# Redesigning a nanobody against a RelE/ParE family toxin

The starting design is a 117-residue nanobody, and its target is a type II toxin-antitoxin system toxin of the RelE/ParE family, from Actinomycetota. At the outset, the modelling cannot say with confidence how the nanobody sits on the toxin. Every structure here is computed, and every verdict on binding is a prediction from a modelled interface rather than a measurement.

The target sequence is: MTEAPWVLVVAGPARRAIDRLPERIALAVLDYLVGPLLENPQRVGTPLRGDLVGLHSSRVGAYGIVYEIDNRSRTIRVLYIDHRADIYRPR

The starting nanobody is: DVQLVESGGGVVQPGGSLRLSCVASGYSSRRNVMGWYRQAPGKEREKVAHISGLGSLNYADSAKGRFTISRDESKNTVYLQMNSLRPEDTAAYYCRAFNRRDFEEYWGQGTLVTVSS

A model of the two together, with the target as the first chain:
Amino acid sequence: MTEAPWVLVVAGPARRAIDRLPERIALAVLDYLVGPLLENPQRVGTPLRGDLVGLHSSRVGAYGIVYEIDNRSRTIRVLYIDHRADIYRPR
Amino acid sequence: DVQLVESGGGVVQPGGSLRLSCVASGYSSRRNVMGWYRQAPGKEREKVAHISGLGSLNYADSAKGRFTISRDESKNTVYLQMNSLRPEDTAAYYCRAFNRRDFEEYWGQGTLVTVSS
Repeated sequence: MTEAPWVLVVAGPARRAIDRLPERIALAVLDYLVGPLLENPQRVGTPLRGDLVGLHSSRVGAYGIVYEIDNRSRTIRVLYIDHRADIYRPR
Repeated sequence: DVQLVESGGGVVQPGGSLRLSCVASGYSSRRNVMGWYRQAPGKEREKVAHISGLGSLNYADSAKGRFTISRDESKNTVYLQMNSLRPEDTAAYYCRAFNRRDFEEYWGQGTLVTVSS
């Protein structure tokens, strides 16, 4: 089994969300993204259902992180970061 | 532009020690994730250790107890102290940084570590 490193891509909306977070939370989110998520994206988080099938979510504090896992390119694309009450809305 | 320059590699005997340095320019090491990866011939690049933006230290199992990552923010430098080196530690060692400003990862060009009798 090949263990090539995953590549992290942060989409525009997620980048803007991180920029608006309080510094401590932004750092914790980034630590999660480049640590546990990149190390084993299939072991962490929760698959989403319905209109969000194919996506996954994780939590850092009160914030949800929505991302997709592309096994072909070994890329994790972070799509949204928001307070948990709002993160499951369709886009 | 962001650059990472590694140094400190070399040839050592088993049981020896080396300290790797990674100097960042165009990029503050403070509050960013920085770390060390290595790639042995014929193998995939693997994590060795990283230091988080909040200051937490993380080590691969192969590094625990032998390697120490640290950061000197005044010199914009991250270190990897490698003790009790073994032949299986032979690899090119790469510095990695994730820049929170542009959301891109950056890699240095690598420094070679050879552990041989």

Residues are numbered sequentially along each chain, not by an antibody scheme. Each candidate makes one change to the current lead, the best design so far, and is compared with it.

1. What does S52R do in the nanobody's CDR2 loop? With the starting placement uncertain, the small, polar S52 has no known partner. Predicted binding is reduced. The arginine version has no reliable placement either, so contacts offer no explanation.

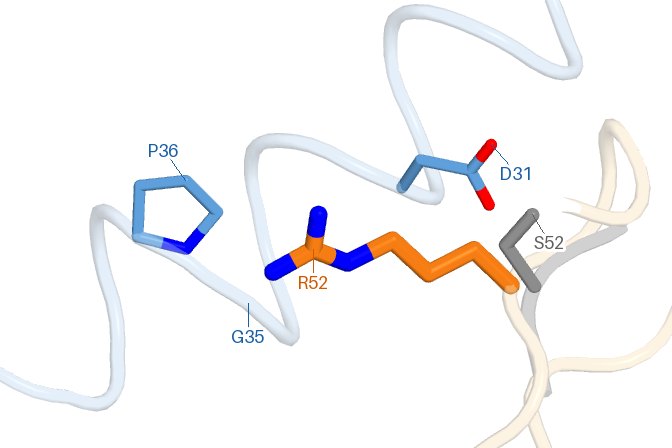
S52R near target D31, G35 and P36, with the old side chain in gray, the new one in orange and target residues in blue. Dashes in these pictures mark polar contacts in a single prediction; some don't hold up in repeat predictions, and the text doesn't count them.

2. How does an aromatic ring fare further along CDR2? L54F replaces a leucine whose contacts are also unknown. The candidate is inferior by the score. Its position on the toxin stays unresolved, leaving the cause open.

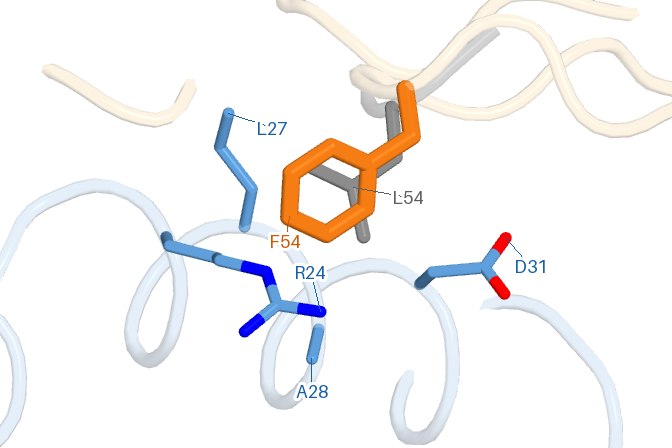
L54F beside target R24, L27, A28 and D31.

3. What about a charge at the same spot? L54K trades that leucine for a flexible, positive lysine. This is expected to be a weaker binder. Again, no dependable pose emerges to show why.

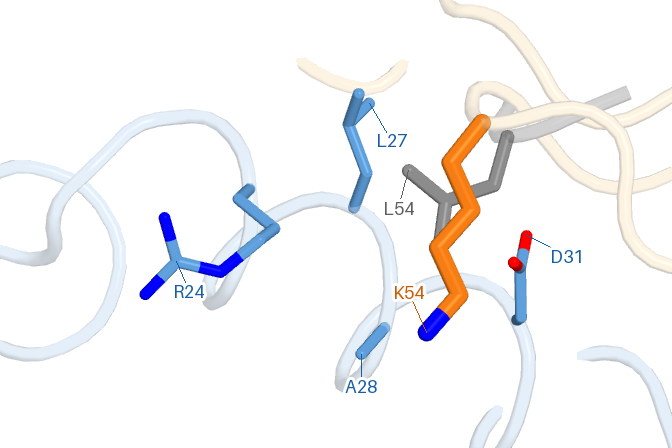
L54K with target R24, L27, A28 and D31.

4. What does a hydroxyl group do in CDR3? F98Y adds one to a phenylalanine with no established contacts. The change is predicted to be deleterious. The binding mode is still uncertain, and the starting design remains the current lead.

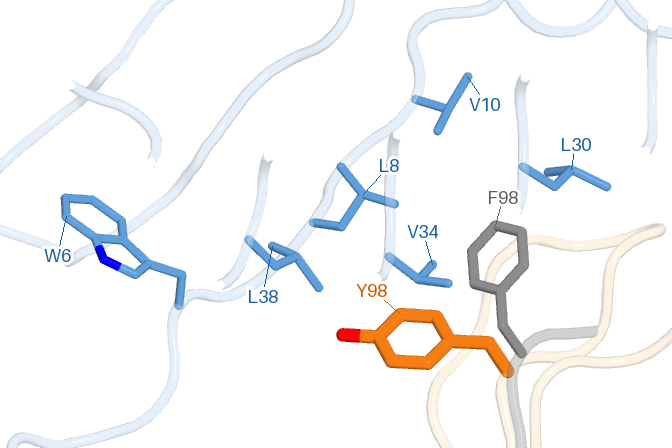
F98Y among target W6, L8, V10, L30, V34 and L38.

5. How does a larger ring system compare? F98W turns the same phenylalanine into tryptophan. Predicted binding is improved, and this candidate becomes the current lead. A credible pose now appears, with W98 resting against target V34 and L38. The broad indole ring probably covers these hydrophobic helix residues well enough to anchor the nanobody.

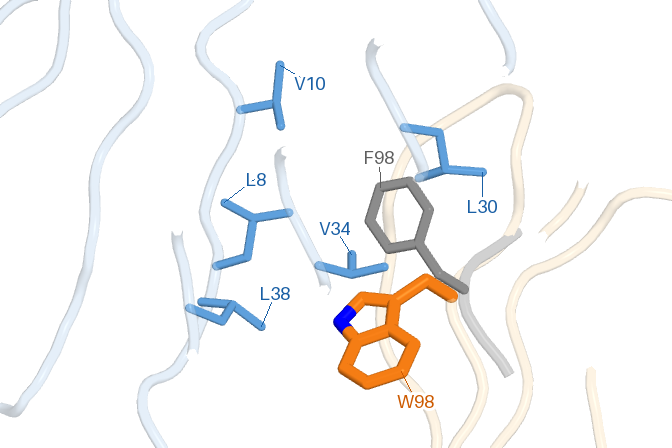
F98W among target L8, V10, L30, V34 and L38.

6. How does L54F behave with W98 in place? In the current lead, L54 lies against target L27, A28 and D31, and its backbone hydrogen-bonds to D31. The candidate is expected to bind more weakly. The pose becomes uncertain again, perhaps because a rigid ring fits this stretch of helix less well than leucine does.

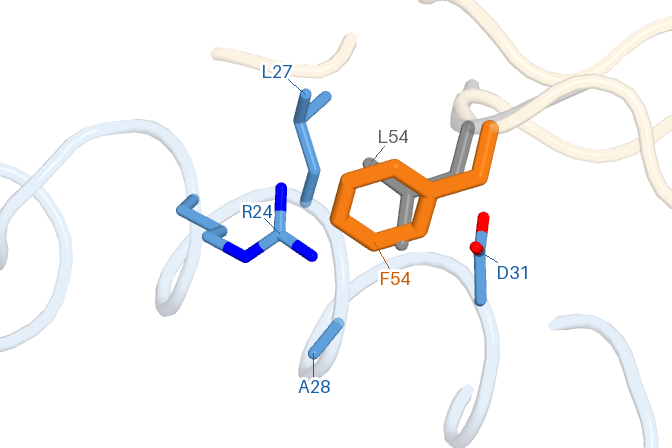
L54F, in the W98 design, near target R24, L27, A28 and D31.

7. What happens when a CDR3 arginine turns hydrophobic? R96L replaces a residue that hydrogen-bonds to the backbone of target W6. Predicted binding is sharply reduced, and the nanobody can no longer be placed reliably. Leucine's side chain cannot make that bond, which may help fasten the toxin's N-terminal loop to the nanobody.

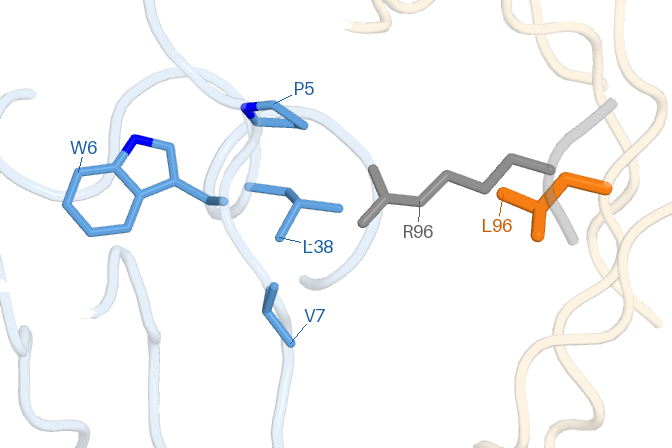
R96L next to target P5, W6, V7 and L38.

8. How does tyrosine do there? R96Y offers a ring and a hydroxyl in place of the arginine bonded to target W6. It is far inferior by the score, and the pose is unsettled. Tyrosine can donate a hydrogen bond, so the site seems to need something more particular, such as arginine's reach, flexibility or charge.

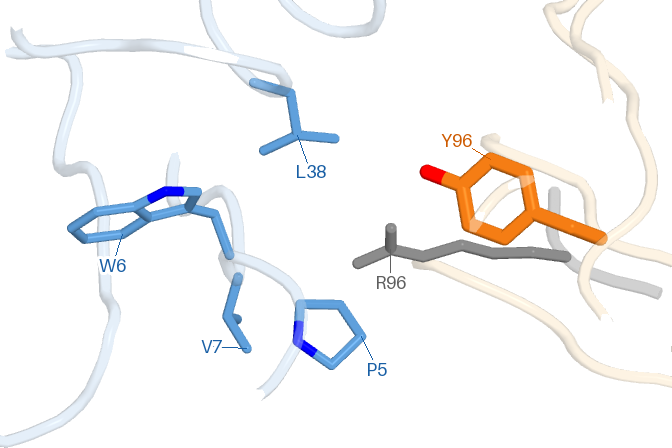
R96Y next to target P5, W6, V7 and L38.

9. Does the branching of a side chain matter? L54I swaps the leucine touching target L27, A28 and D31 for its isomer. The change is predicted to be deleterious, and no clear placement survives. Isoleucine branches closer to the backbone and may disturb the loop's bond to D31. With phenylalanine and lysine also trailing, leucine's specific shape appears to count.

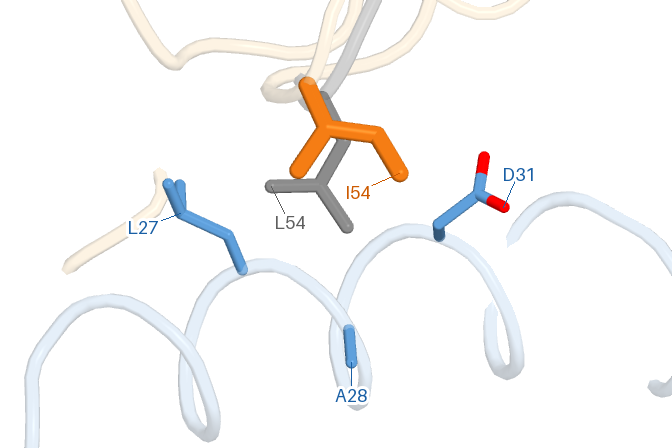
L54I beside target L27, A28 and D31.

10. What does a positive charge do at nanobody position 98? W98R replaces the tryptophan lying on target V34 and L38. This is expected to be a much weaker binder, and its pose is indeterminate. A charged side chain is probably a poor cover for two hydrophobic residues that offer it no counter-charge.

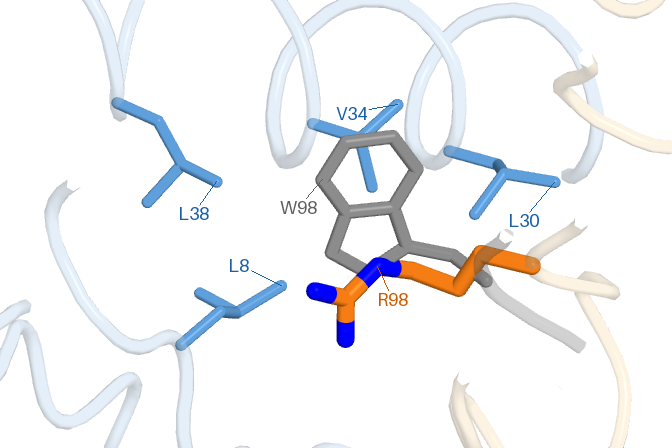
W98R among target L8, L30, V34 and L38.

11. What follows from shrinking a residue at the rim? E105S shortens and neutralizes a CDR3 glutamate that only grazes target V7. Predicted binding is reduced, and confidence in the placement is lost. So faint a contact does not account for the result.

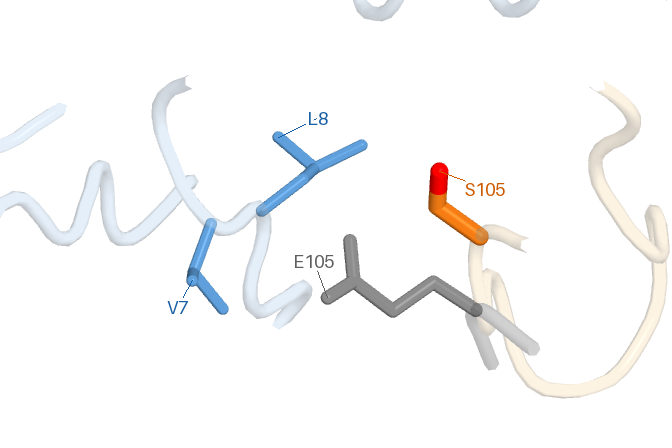
E105S near target V7 and L8.

12. And from enlarging it? E105Y puts an aromatic ring where the glutamate brushes target V7. The candidate is far inferior by the score and has no trustworthy pose. Since both a small and a large uncharged residue fall behind, the glutamate's charge may matter, possibly by supporting the nanobody's own loop.

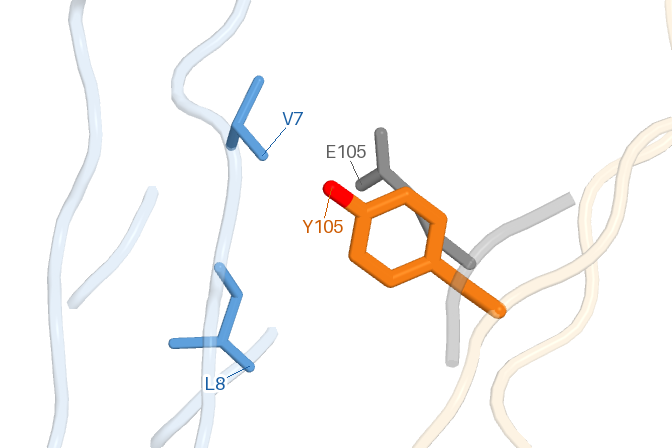
E105Y near target V7 and L8.

13. What difference does one methyl group make? G53A adds it to a CDR2 glycine whose backbone hydrogen-bonds to target D31. The change is predicted to be strongly beneficial, and it joins W98 in the current lead. A53 keeps the bond and now also touches target L27. The methyl likely fills a small hydrophobic gap, and alanine may stiffen the loop as well.

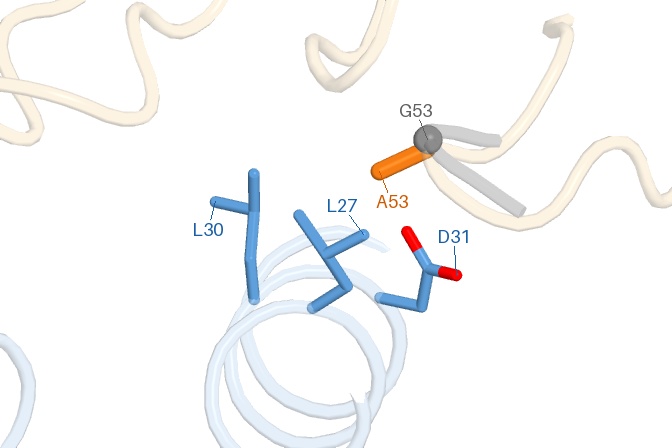
G53A beside target L27, L30 and D31.

14. How does S52R fare next to A53? Here S52 both rests against target D31 and hydrogen-bonds to it. The candidate is expected to be a weaker binder. R52 still touches D31, but the hydrogen bond is gone and no salt bridge replaces it. Opposite charges look attractive on paper, yet arginine is probably too long for a partner this close.

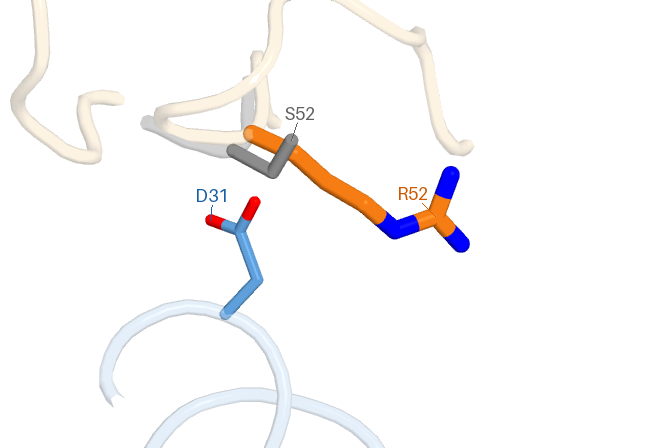
S52R, in the A53 design, with target D31.

15. What does a hydrophobic residue do in CDR1? N32L replaces an asparagine that makes only glancing contact with target L30. It is superior by the score, so L32 is carried forward with A53 and W98. The leucine has no persistent contact with the toxin, but over in CDR3, R100 now lies against target A26. The benefit may be indirect, arising from how the nanobody's loops settle together.

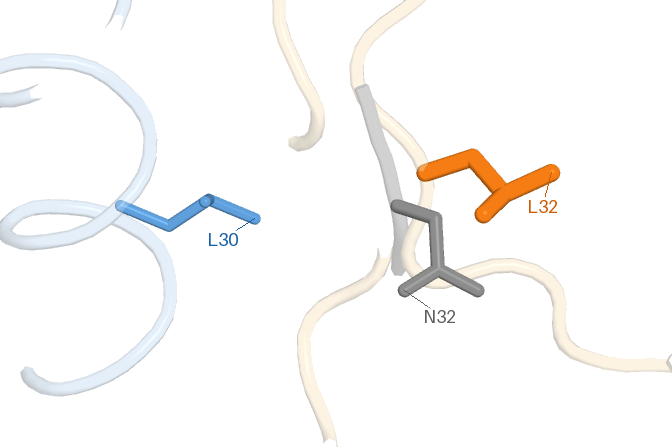
N32L near target L30.

16. How does the original phenylalanine perform in this setting? W98F reverses the earlier change at the residue covering target V34 and L38. Predicted binding is greatly reduced. F98 reaches both residues, but nanobody F103 loses its contact with target R15. Tryptophan's extra bulk may therefore both cover the patch more fully and hold the rest of CDR3 in position.

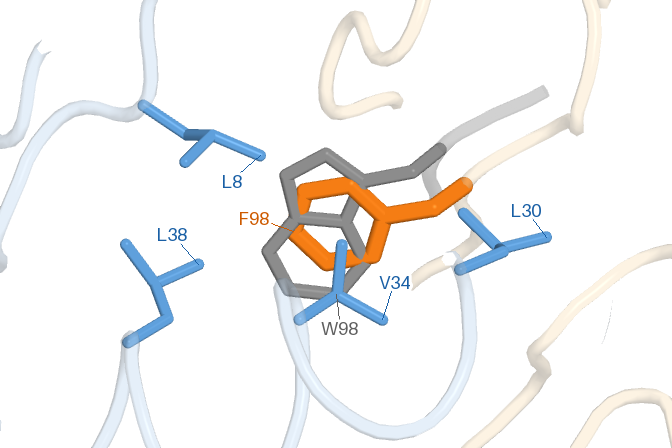
W98F among target L8, L30, V34 and L38.

17. How does a compact hydrophobic residue do at nanobody position 105? E105V replaces the glutamate at the fringe of target V7. The change is predicted to be strongly deleterious. V105 finds no lasting partner, and three framework residues lose packing contacts: E44 with target E3, R45 with P5, and K47 with E39. The glutamate may help set the nanobody's overall angle, though the contacts do not reveal how.

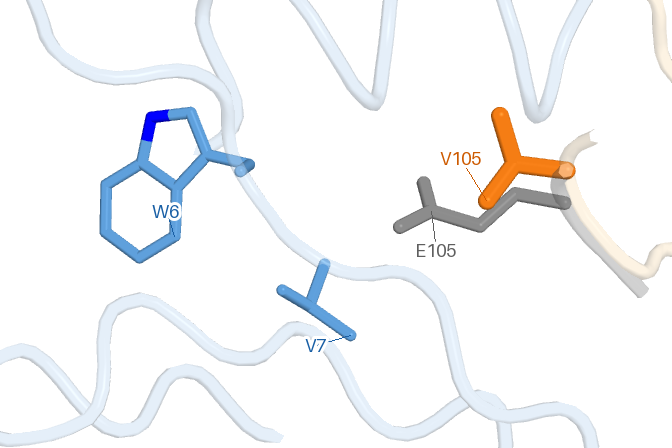
E105V near target W6 and V7.

18. What does S52R do once L32 is present? It again replaces the serine that touches and hydrogen-bonds to target D31. This candidate is expected to be a much weaker binder. R52 keeps the contact without the bond, while nanobody Y37 and R45 part from target P5, and R100 parts from A26. Making room for the long side chain plausibly shifts the whole nanobody.

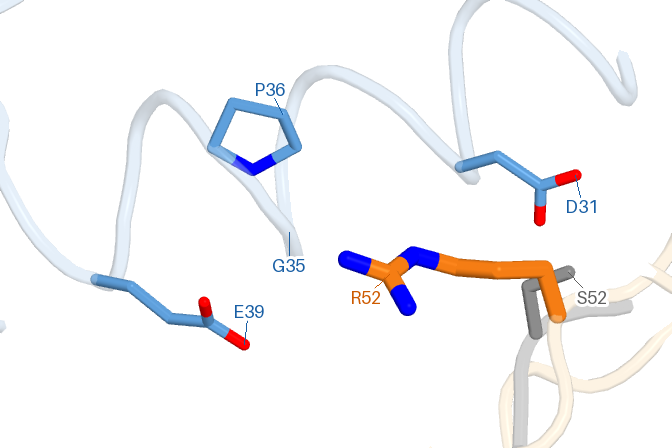
S52R, in the L32 design, near target D31, G35, P36 and E39.

The best design overall combines N32L, G53A and F98W. It is far superior to the start by the score, and its interface is predicted with confidence.

Its sequence is: DVQLVESGGGVVQPGGSLRLSCVASGYSSRRLVMGWYRQAPGKEREKVAHISALGSLNYADSAKGRFTISRDESKNTVYLQMNSLRPEDTAAYYCRAWNRRDFEEYWGQGTLVTVSS

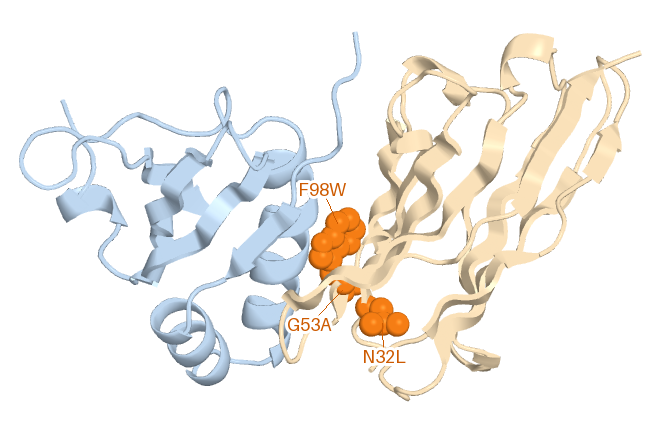
The whole final complex, with the target in pale blue, the nanobody in pale orange and the side chains that differ from the start as orange spheres.

What does this target want from a binder? The predictions favor hydrophobic cover along its helical face. Nanobody W98 lies on target V34 and L38, V33 on L30 and V34, and F103 on V10, R15, I18 and L30. Position 98 does best with tryptophan's large, flat ring, ahead of phenylalanine, tyrosine or arginine.

Around target L27 and D31, the models favor a close fit from CDR2: a short hydrogen-bonding serine at 52, alanine's methyl at 53 and leucine at 54. All three bond to D31, the latter two through their backbones. Arginine at 52 is one to avoid, as are phenylalanine, lysine and isoleucine at 54.

Polar contacts ring this core, and the predictions favor keeping R96 for its bond to the backbone of target W6. Nanobody R31 forms a salt bridge with target E23, R100 with D19 and E23, and K47 with E39, while framework Y37, E44 and R45 meet the toxin's N-terminal loop, although none of these six positions is tested by a change. Finally, the predictions favor leucine at 32 and the original glutamate at 105, two positions that matter despite having little or no contact with the target.